# Designing a minibinder against cell division protein ZapA

ZapA target sequence: MASVSVTINGRRYEIACDEGQEAQLSRLGRYVDDRVRQLAAAVGQLGDTRLMVMTSLLLADELSEKNDELENYKVEHNATVRERKDEMLAEKLDRLAQRITMIAETLDDAPEDEKSDENTESNQEEG

Starting binder sequence: SKYREARLAFEKYIKESDDEELIALLGAVVAEGAATQDSEGMIETLEELAPEETELIDKLKEIFS

A model of the two together, with the target as the first chain:
């Protein structure tokens, strides 16, 4: 059992993970840290809980916007090949949305250092 | 978008409420609803978890109506 240190808005968290997962979790941590720090610069330091909740909402909002952008792209490319690509893209977006939902539910369960680092891609279908 | 409006409405709640545990719980519900684009499930869950937050719930219902 390994662990990785993740810094979010200047505060360090030790997160338990499987060996070999440290780099992935470190990248996710930097991504989240960047977004929390951007938010804190814009709205001020509201405390860790409020900032983390607002960051979660911003990430969910961005996912929703990306879904809308992909739908718009599909409308612009009206062809048989585009229809097959559209189906593949829609499936990938659905899977991504499901993964983000799991992260949000983890926050709801009280943050035991976020965890779950389990990158379970059981629906791994190469599209 | 309506999910952006919902986020802004909830951010107001975040700034006005003193109850950080409730903020985290309800915030997870709203984030999940936006991520899955399930406003109906989101509002239903908010009504179950915090029925007394009528102002917030009514605002969200108005946004998604």
């Amino acid at each position: 059992m390994a662990s990785v240190s993740v810094t979010i808005n200047g505060r360090r968290y030790e997160i338990a993970c499987d060996e070999g997962q440290e780099a992935q979790l470190s990248r996710l941590g930097r991504y989240v840290d960047d977004r929390v720090r951007q938010l804190a610069a814009a709205v001020g330091q509201l405390g860790d809980t409020r900032l983390m909740v607002m960051t979660s909402l911003l990430l969910a909002d961005e996912l929703s916007e990306k879904n809308d952008e992909l739908e718009n792209y599909k409308v612009e490319h009206n062809a048989t090949v585009r229809e097959r690509k559209d189906e593949m893209l829609a499936e990938k977006l659905d899977r991504l949305a499901q993964r983000i939902t799991m992260i949000a539910e983890t926050l709801d369960d009280a943050p035991e250092d976020e965890k779950s680092d389990e990158n379970t891609e059981s629906n791994q279908e190469e599209g | 978008s309506k999910y952006r409006e919902a986020r802004l409405a909830f951010e107001k709640y975040i700034k006005e409420s003193d109850d950080e545990e409730l903020i985290a719980l309800l915030g997870a519900v709203v984030a999940e609803g936006a991520a899955t684009q399930d406003s109906e499930g989101m509002i239903e869950t908010l009504e179950e978890l915090a029925p007394e937050e009528t102002e917030l719930i009514d605002k969200l219902k108005e946004i998604f109506s």

None of these binders has been made or tested, so every structure and binding effect here is a prediction.

## The two binder helices along the target's T49 to D68 stretch

What does R7K+E11H+A35L, spanning helices 1 and 2, do to the starting design?

Result: Predicted binding is greatly reduced, and the mutant cannot be placed reliably on ZapA. Originally, binder R7 lies against target L57 and L58 and forms a salt bridge with D61, while binder E11 meets target M54. Lysine keeps the charge but may not reproduce arginine's fit, though any of the three replacements could be responsible.

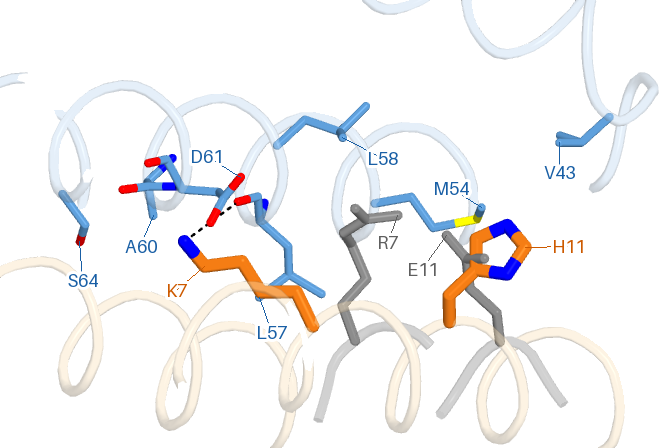
R7K and E11H near target M54, L57 and D61, with old side chains gray, new ones orange and target residues blue. Only one of the repeated predictions is pictured each time, with dashes for its possible hydrogen bonds; the text follows the consensus of the predictions, so the two can differ.

How does K15A+A31Y, with one replacement in each helix, fare?

Result: Predicted affinity decreases sharply, leaving no dependable bound structure. Binder K15 only grazes target R50 in the starting design, whereas A31 sits against target S56. A tyrosine ring plausibly needs more room than that spot offers.

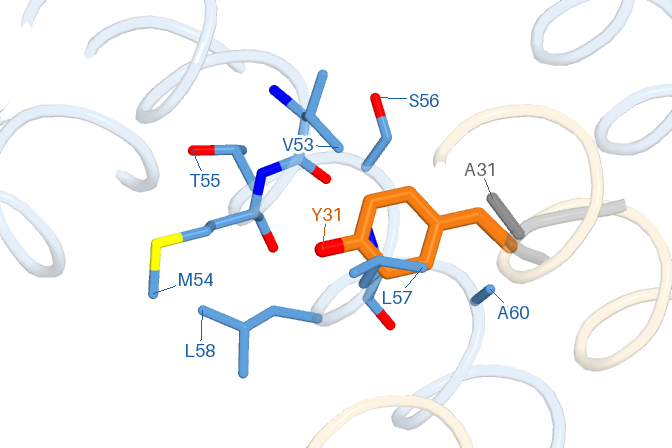
A31Y overlaid on the starting pose, near target S56, L57 and A60.

What follows from S1Q+E20Y, at the binder's N-terminus and in helix 2?

Result: Predicted binding is much reduced, and the binding arrangement becomes uncertain. Binder S1 hardly reaches the target, but E20 rests on target T49 and pairs with the positive R50. That makes the bulky tyrosine the likelier cause.

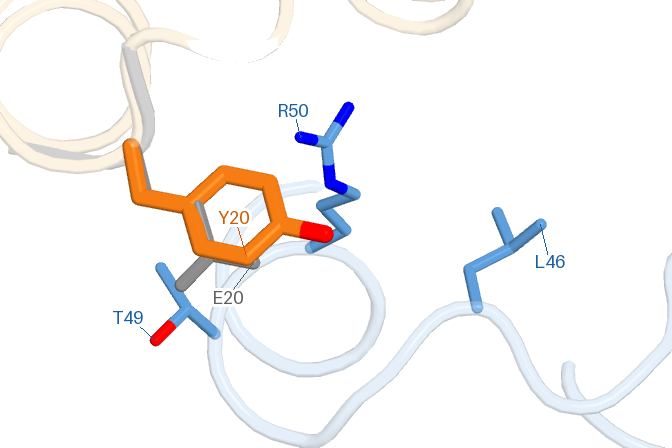
E20Y superimposed on the starting pose, beside target L46, T49 and R50.

And E20D+E32H, both in helix 2?

Result: Predicted binding is essentially unchanged, so the starting design remains the current lead. Binder D20, shorter but still acidic, keeps the contact with target T49 and the salt bridge to R50. Binder position 32 has no lasting target contact in either form.

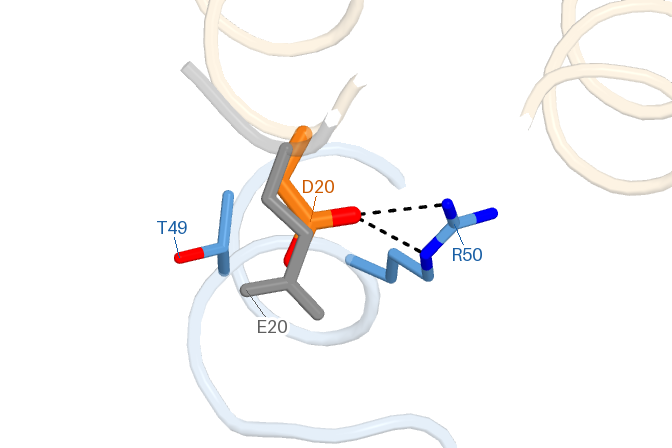
E20D next to target T49 and R50.

What happens with Y3K+A34I, which alters both helices?

Result: Predicted affinity increases, and this mutant becomes the current lead. Where binder Y3 only brushed the target, K3 hydrogen-bonds to target S64 and forms a salt bridge with D68. Binder I34 offers target A60 a larger nonpolar side chain, and binder A35 now settles there too, although R4 loses a backbone hydrogen bond with target D61. Either replacement, or both, could supply the gain.

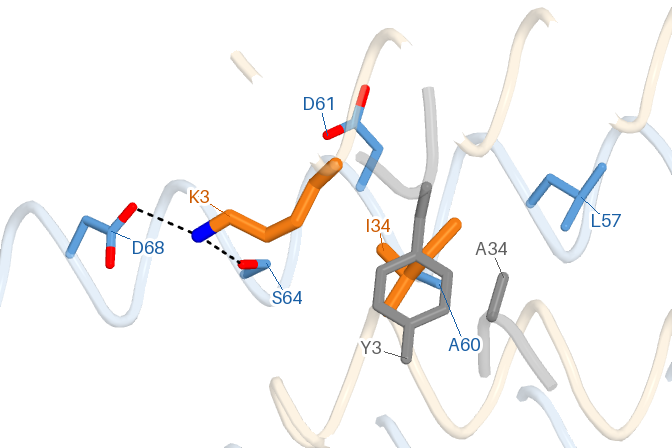
Y3K and A34I with target A60, D61, S64 and D68.

## The nonpolar center and the R50 edge

On this new background, how does E20D+V30M in helix 2 compare?

Result: Predicted binding is strongly reduced, with no trustworthy model of the complex. Since D20 was tolerated earlier, suspicion falls on V30M. Binder V30 fits against target L57, where a longer methionine may be hard to accommodate.

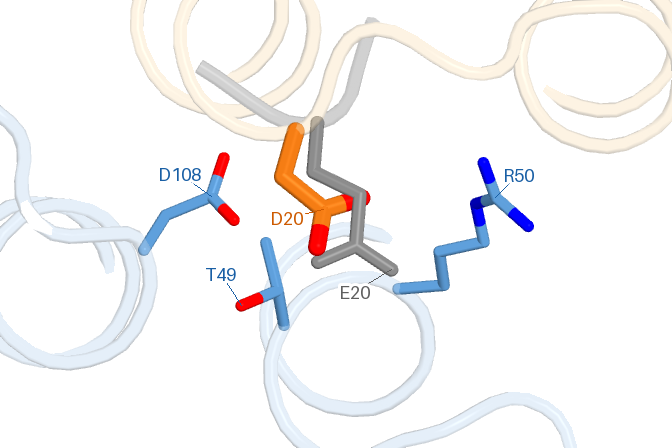
E20D overlaid on the current lead's pose, near target T49, R50 and D108.

What about S17Q+D18N in the connecting loop, together with A28F in helix 2?

Result: Predicted affinity decreases. Binder position 17 keeps its backbone hydrogen bond with target R50, and position 18 stays marginal. Binder A28 touched target T101, whereas F28 meets target I100. The large ring may be the cost, but these contacts do not settle it.

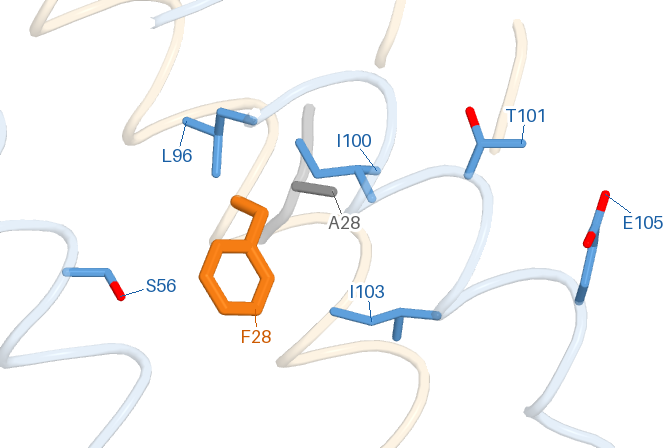
A28F among target S56, I100 and T101.

Does E11G+E21P, with one replacement per helix, make a difference?

Result: Predicted binding is reduced. Binder G11 gives up the contact with target M54, and P21 loses the packing and backbone hydrogen bond that E21 made with target D108. Glycine and proline also tend to destabilize helices, which could add to the loss.

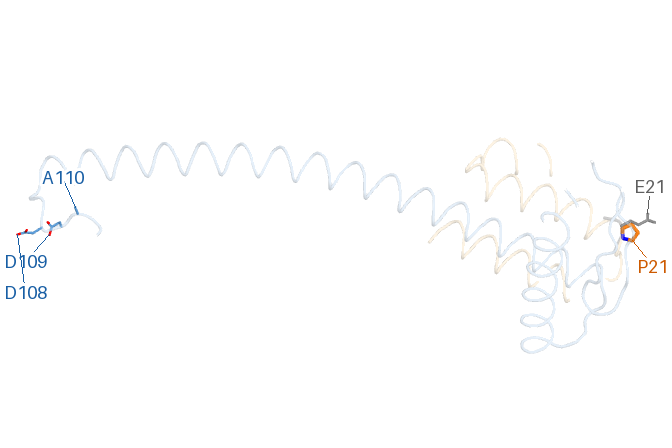
E21P beside target D108, D109 and A110.

How does the binder respond to R7W+E20R+A31H, across both helices?

Result: A large decrease in predicted affinity follows, and the mutant's placement is unresolved. Tryptophan cannot keep binder R7's salt bridge to target D61, R20 would bring a positive charge toward target R50, and H31 adds bulk by target S56. Each is a plausible liability.

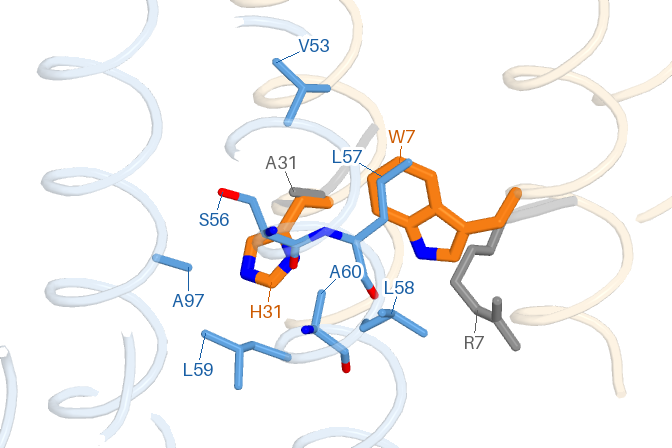
R7W and A31H mapped onto the current lead's pose, near target S56, L57 and L58.

What is the effect of K3N+V30W, in helices 1 and 2?

Result: Predicted binding is severely reduced, and no convincing complex emerges. Neutral asparagine cannot replace binder K3's salt bridge to target D68. Yet the starting design docks without that bridge, so crowding of target L57 by binder W30 seems the stronger explanation, in line with the V30M mutant.

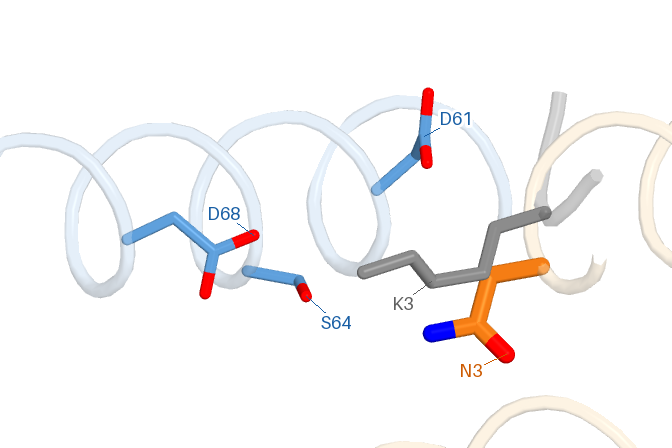
K3N near target D61, S64 and D68.

What does E11R, a charge reversal in helix 1, do alone?

Result: Predicted affinity decreases. Binder R11 lies against target M54 just as glutamate did, so the contacts leave the difference unexplained. Merely reaching that methionine does not appear to be enough.

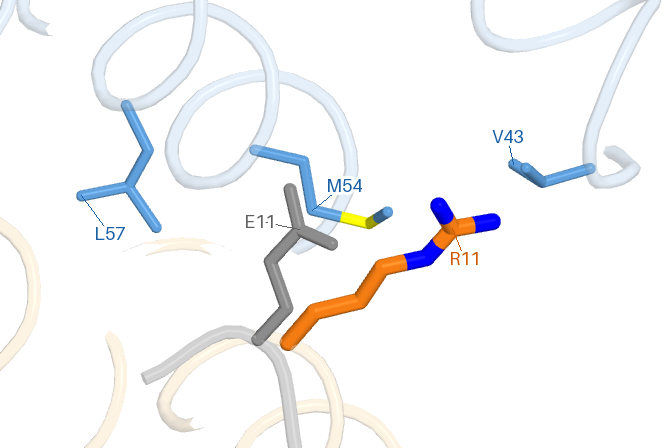
E11R with target V43, M54 and L57.

Where does R7S+A24K, again involving both helices, rank?

Result: Predicted binding is reduced by a wide margin, without a reliable docked arrangement. Serine is too short to reproduce binder R7's contacts with target L57 and L58, and has no charge for D61. Binder A24 skims target T49, V53 and A104, so a long lysine there might also interfere.

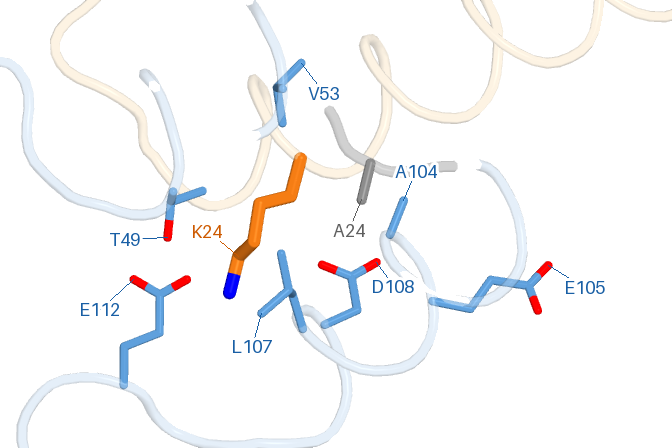
A24K among target T49, V53, A104 and E105.

How about R4V+I14E in helix 1, combined with A28L in helix 2?

Result: Predicted affinity decreases steeply, and the bound geometry is uncertain. Binder I14 nestles among target R50, V53 and M54, while R4 has only a glancing contact and A28 meets target T101. Burying a carboxylate in isoleucine's largely nonpolar surroundings is probably costly, although this mutant does not isolate that effect.

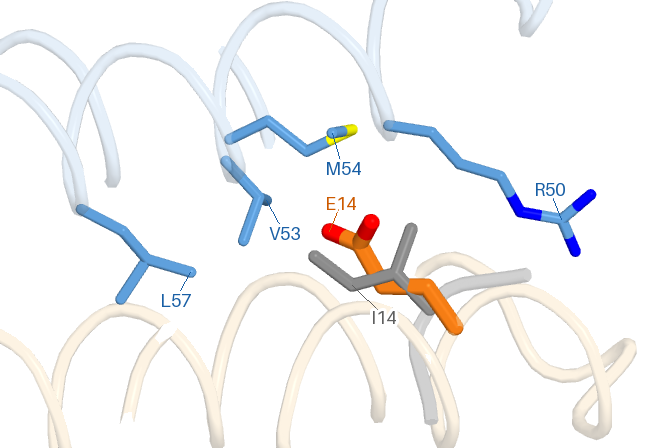
I14E superimposed on the current lead's pose, against target R50, V53 and M54.

What does the single replacement E11Y do in helix 1?

Result: Predicted binding is greatly improved, and E11Y joins the current lead. Binder Y11 keeps the contact with target M54, extends to L57 and hydrogen-bonds to the M54 backbone. Tyrosine seems suited to this spot because its ring covers nonpolar side chains while its hydroxyl can reach a polar backbone atom. Elsewhere, binder R7 gains packing against target D61, and binder A31 loses its contact with target S56.

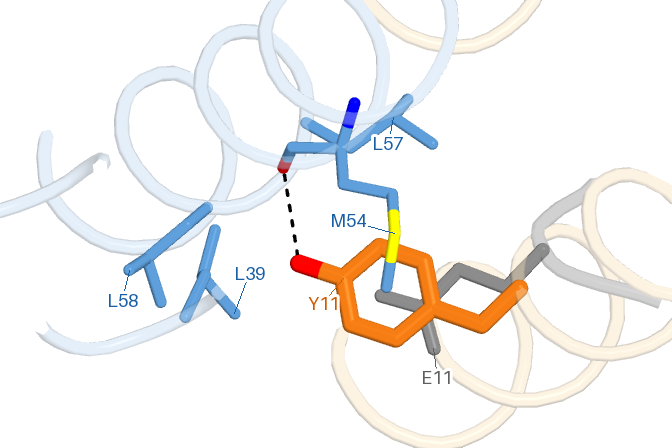
E11Y beside target L39, M54, L57 and L58.

With Y11 in place, what comes of R7W, one helical turn away?

Result: Predicted affinity decreases drastically, and the mutant finds no well-defined position. Binder R7 does two jobs, laying its hydrocarbon stem along target L57 and L58 and pairing its charged tip with D61. Tryptophan is neutral and much wider, so lost charge, poor fit or both may explain why this replacement alone does so much damage.

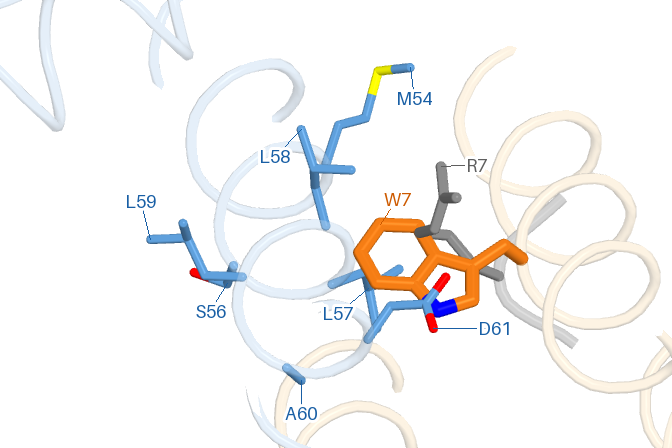
R7W overlaid on the current lead's pose, near target L57, L58 and D61.

## The interface rims and the surface between them

What happens when K3Y+K15L+L25M is introduced across both helices?

Result: Predicted binding is improved, and all three replacements pass into the current lead. Binder L15 contacts target L46, a natural nonpolar pairing, where K15 had met target V43. Binder position 25 stays out of steady contact. The return to Y3 gives up the bonds to target S64 and D68, so those are dispensable here. L15 is a plausible source of the gain, but it is not tried alone.

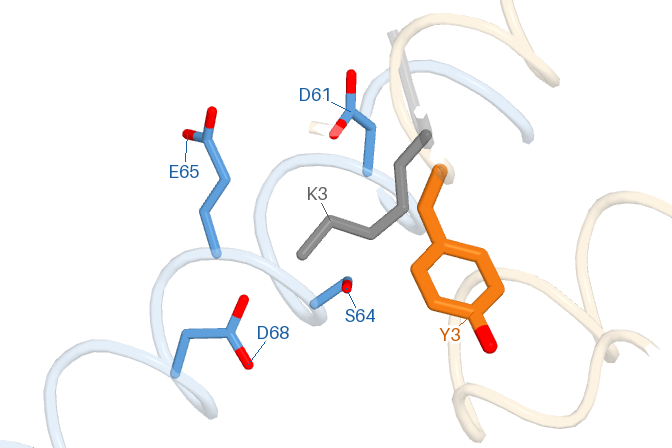
K3Y alongside target D61, S64, E65 and D68.

How does Y11M+Q37E, in helix 1 and the loop after helix 2, turn out?

Result: There is a large decrease in predicted affinity. Binder M11 touches target M54, L57 and L58 but lacks tyrosine's hydrogen bond to the backbone. Binder Q37 hydrogen-bonded to target S64 and D68, whereas E37 keeps a bond to S64 but sets a negative charge beside D68. Lost hydrogen bonding and repulsion may both contribute.

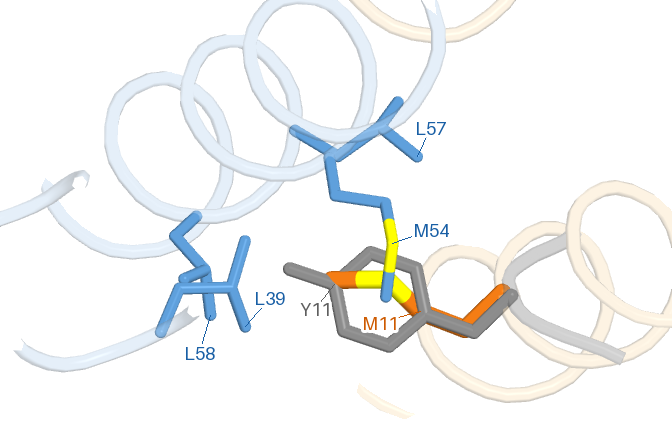
Y11M with target L39, M54, L57 and L58.

What if E20N alone puts an amide in place of the acid early in helix 2?

Result: Predicted binding is about the same, and the current lead keeps E20. Binder N20 still rests on target T49 and exchanges the salt bridge with R50 for a hydrogen bond. A compact polar partner apparently suffices, even without a charge.

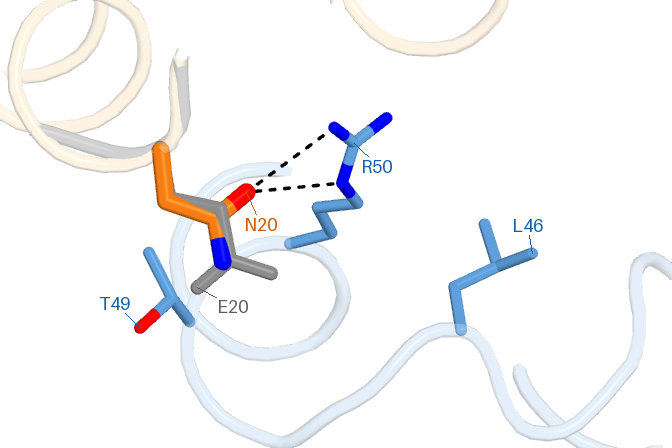
E20N near target L46, T49 and R50.

What does D18T+G27F+A31N do in the connecting loop and helix 2?

Result: Predicted binding is heavily reduced, with no credible bound arrangement. Binder D18 is peripheral, but G27 lies just within reach of target V53 and L57, and A31 again meets target S56 in the current lead. These small residues probably let the helices approach closely, which larger ones would prevent.

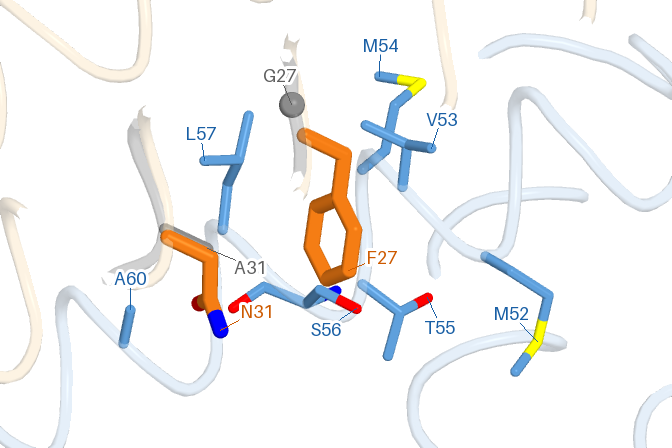
G27F and A31N mapped onto the current lead's pose, facing target V53, S56 and L57.

## What ZapA wants from a binder

The best design overall is the K3Y+K15L+L25M mutant. It differs from the start by E11Y+K15L+L25M+A34I, its predicted binding is greatly improved, and its interface is modelled with confidence.

Final binder sequence: SKYREARLAFYKYILESDDEELIAMLGAVVAEGIATQDSEGMIETLEELAPEETELIDKLKEIFS

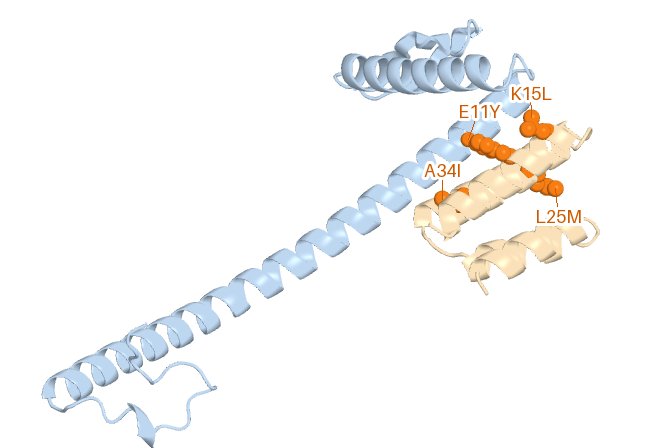
The whole final complex, with the target pale blue, the binder pale orange and side chains that differ from the start as orange spheres.

The predictions favor nonpolar cover over target V53, M54 and L57, supplied by binder F10, Y11, I14, I23 and V30. Single replacements give the clearest evidence at two binder positions. Position 11 prefers tyrosine, which combines packing with a hydrogen bond to the target M54 backbone, over glutamate or arginine. Position 7 strongly prefers arginine, paired with target D61, over tryptophan.

Around that center, the favored designs put binder L15 against target L46 and binder I34 against target A60, though both arrived with other replacements. The edges suit polar groups: glutamate, aspartate or asparagine at binder position 20 for target R50, and neutral Q37 for target S64 and D68. In the final model, binder R4 also forms salt bridges with target D61 and E65.

Mutants with several replacements suggest, less firmly, what to avoid: added bulk at binder positions 27, 30 and 31, a charge at 14, tyrosine or arginine at 20, and an acid at 37.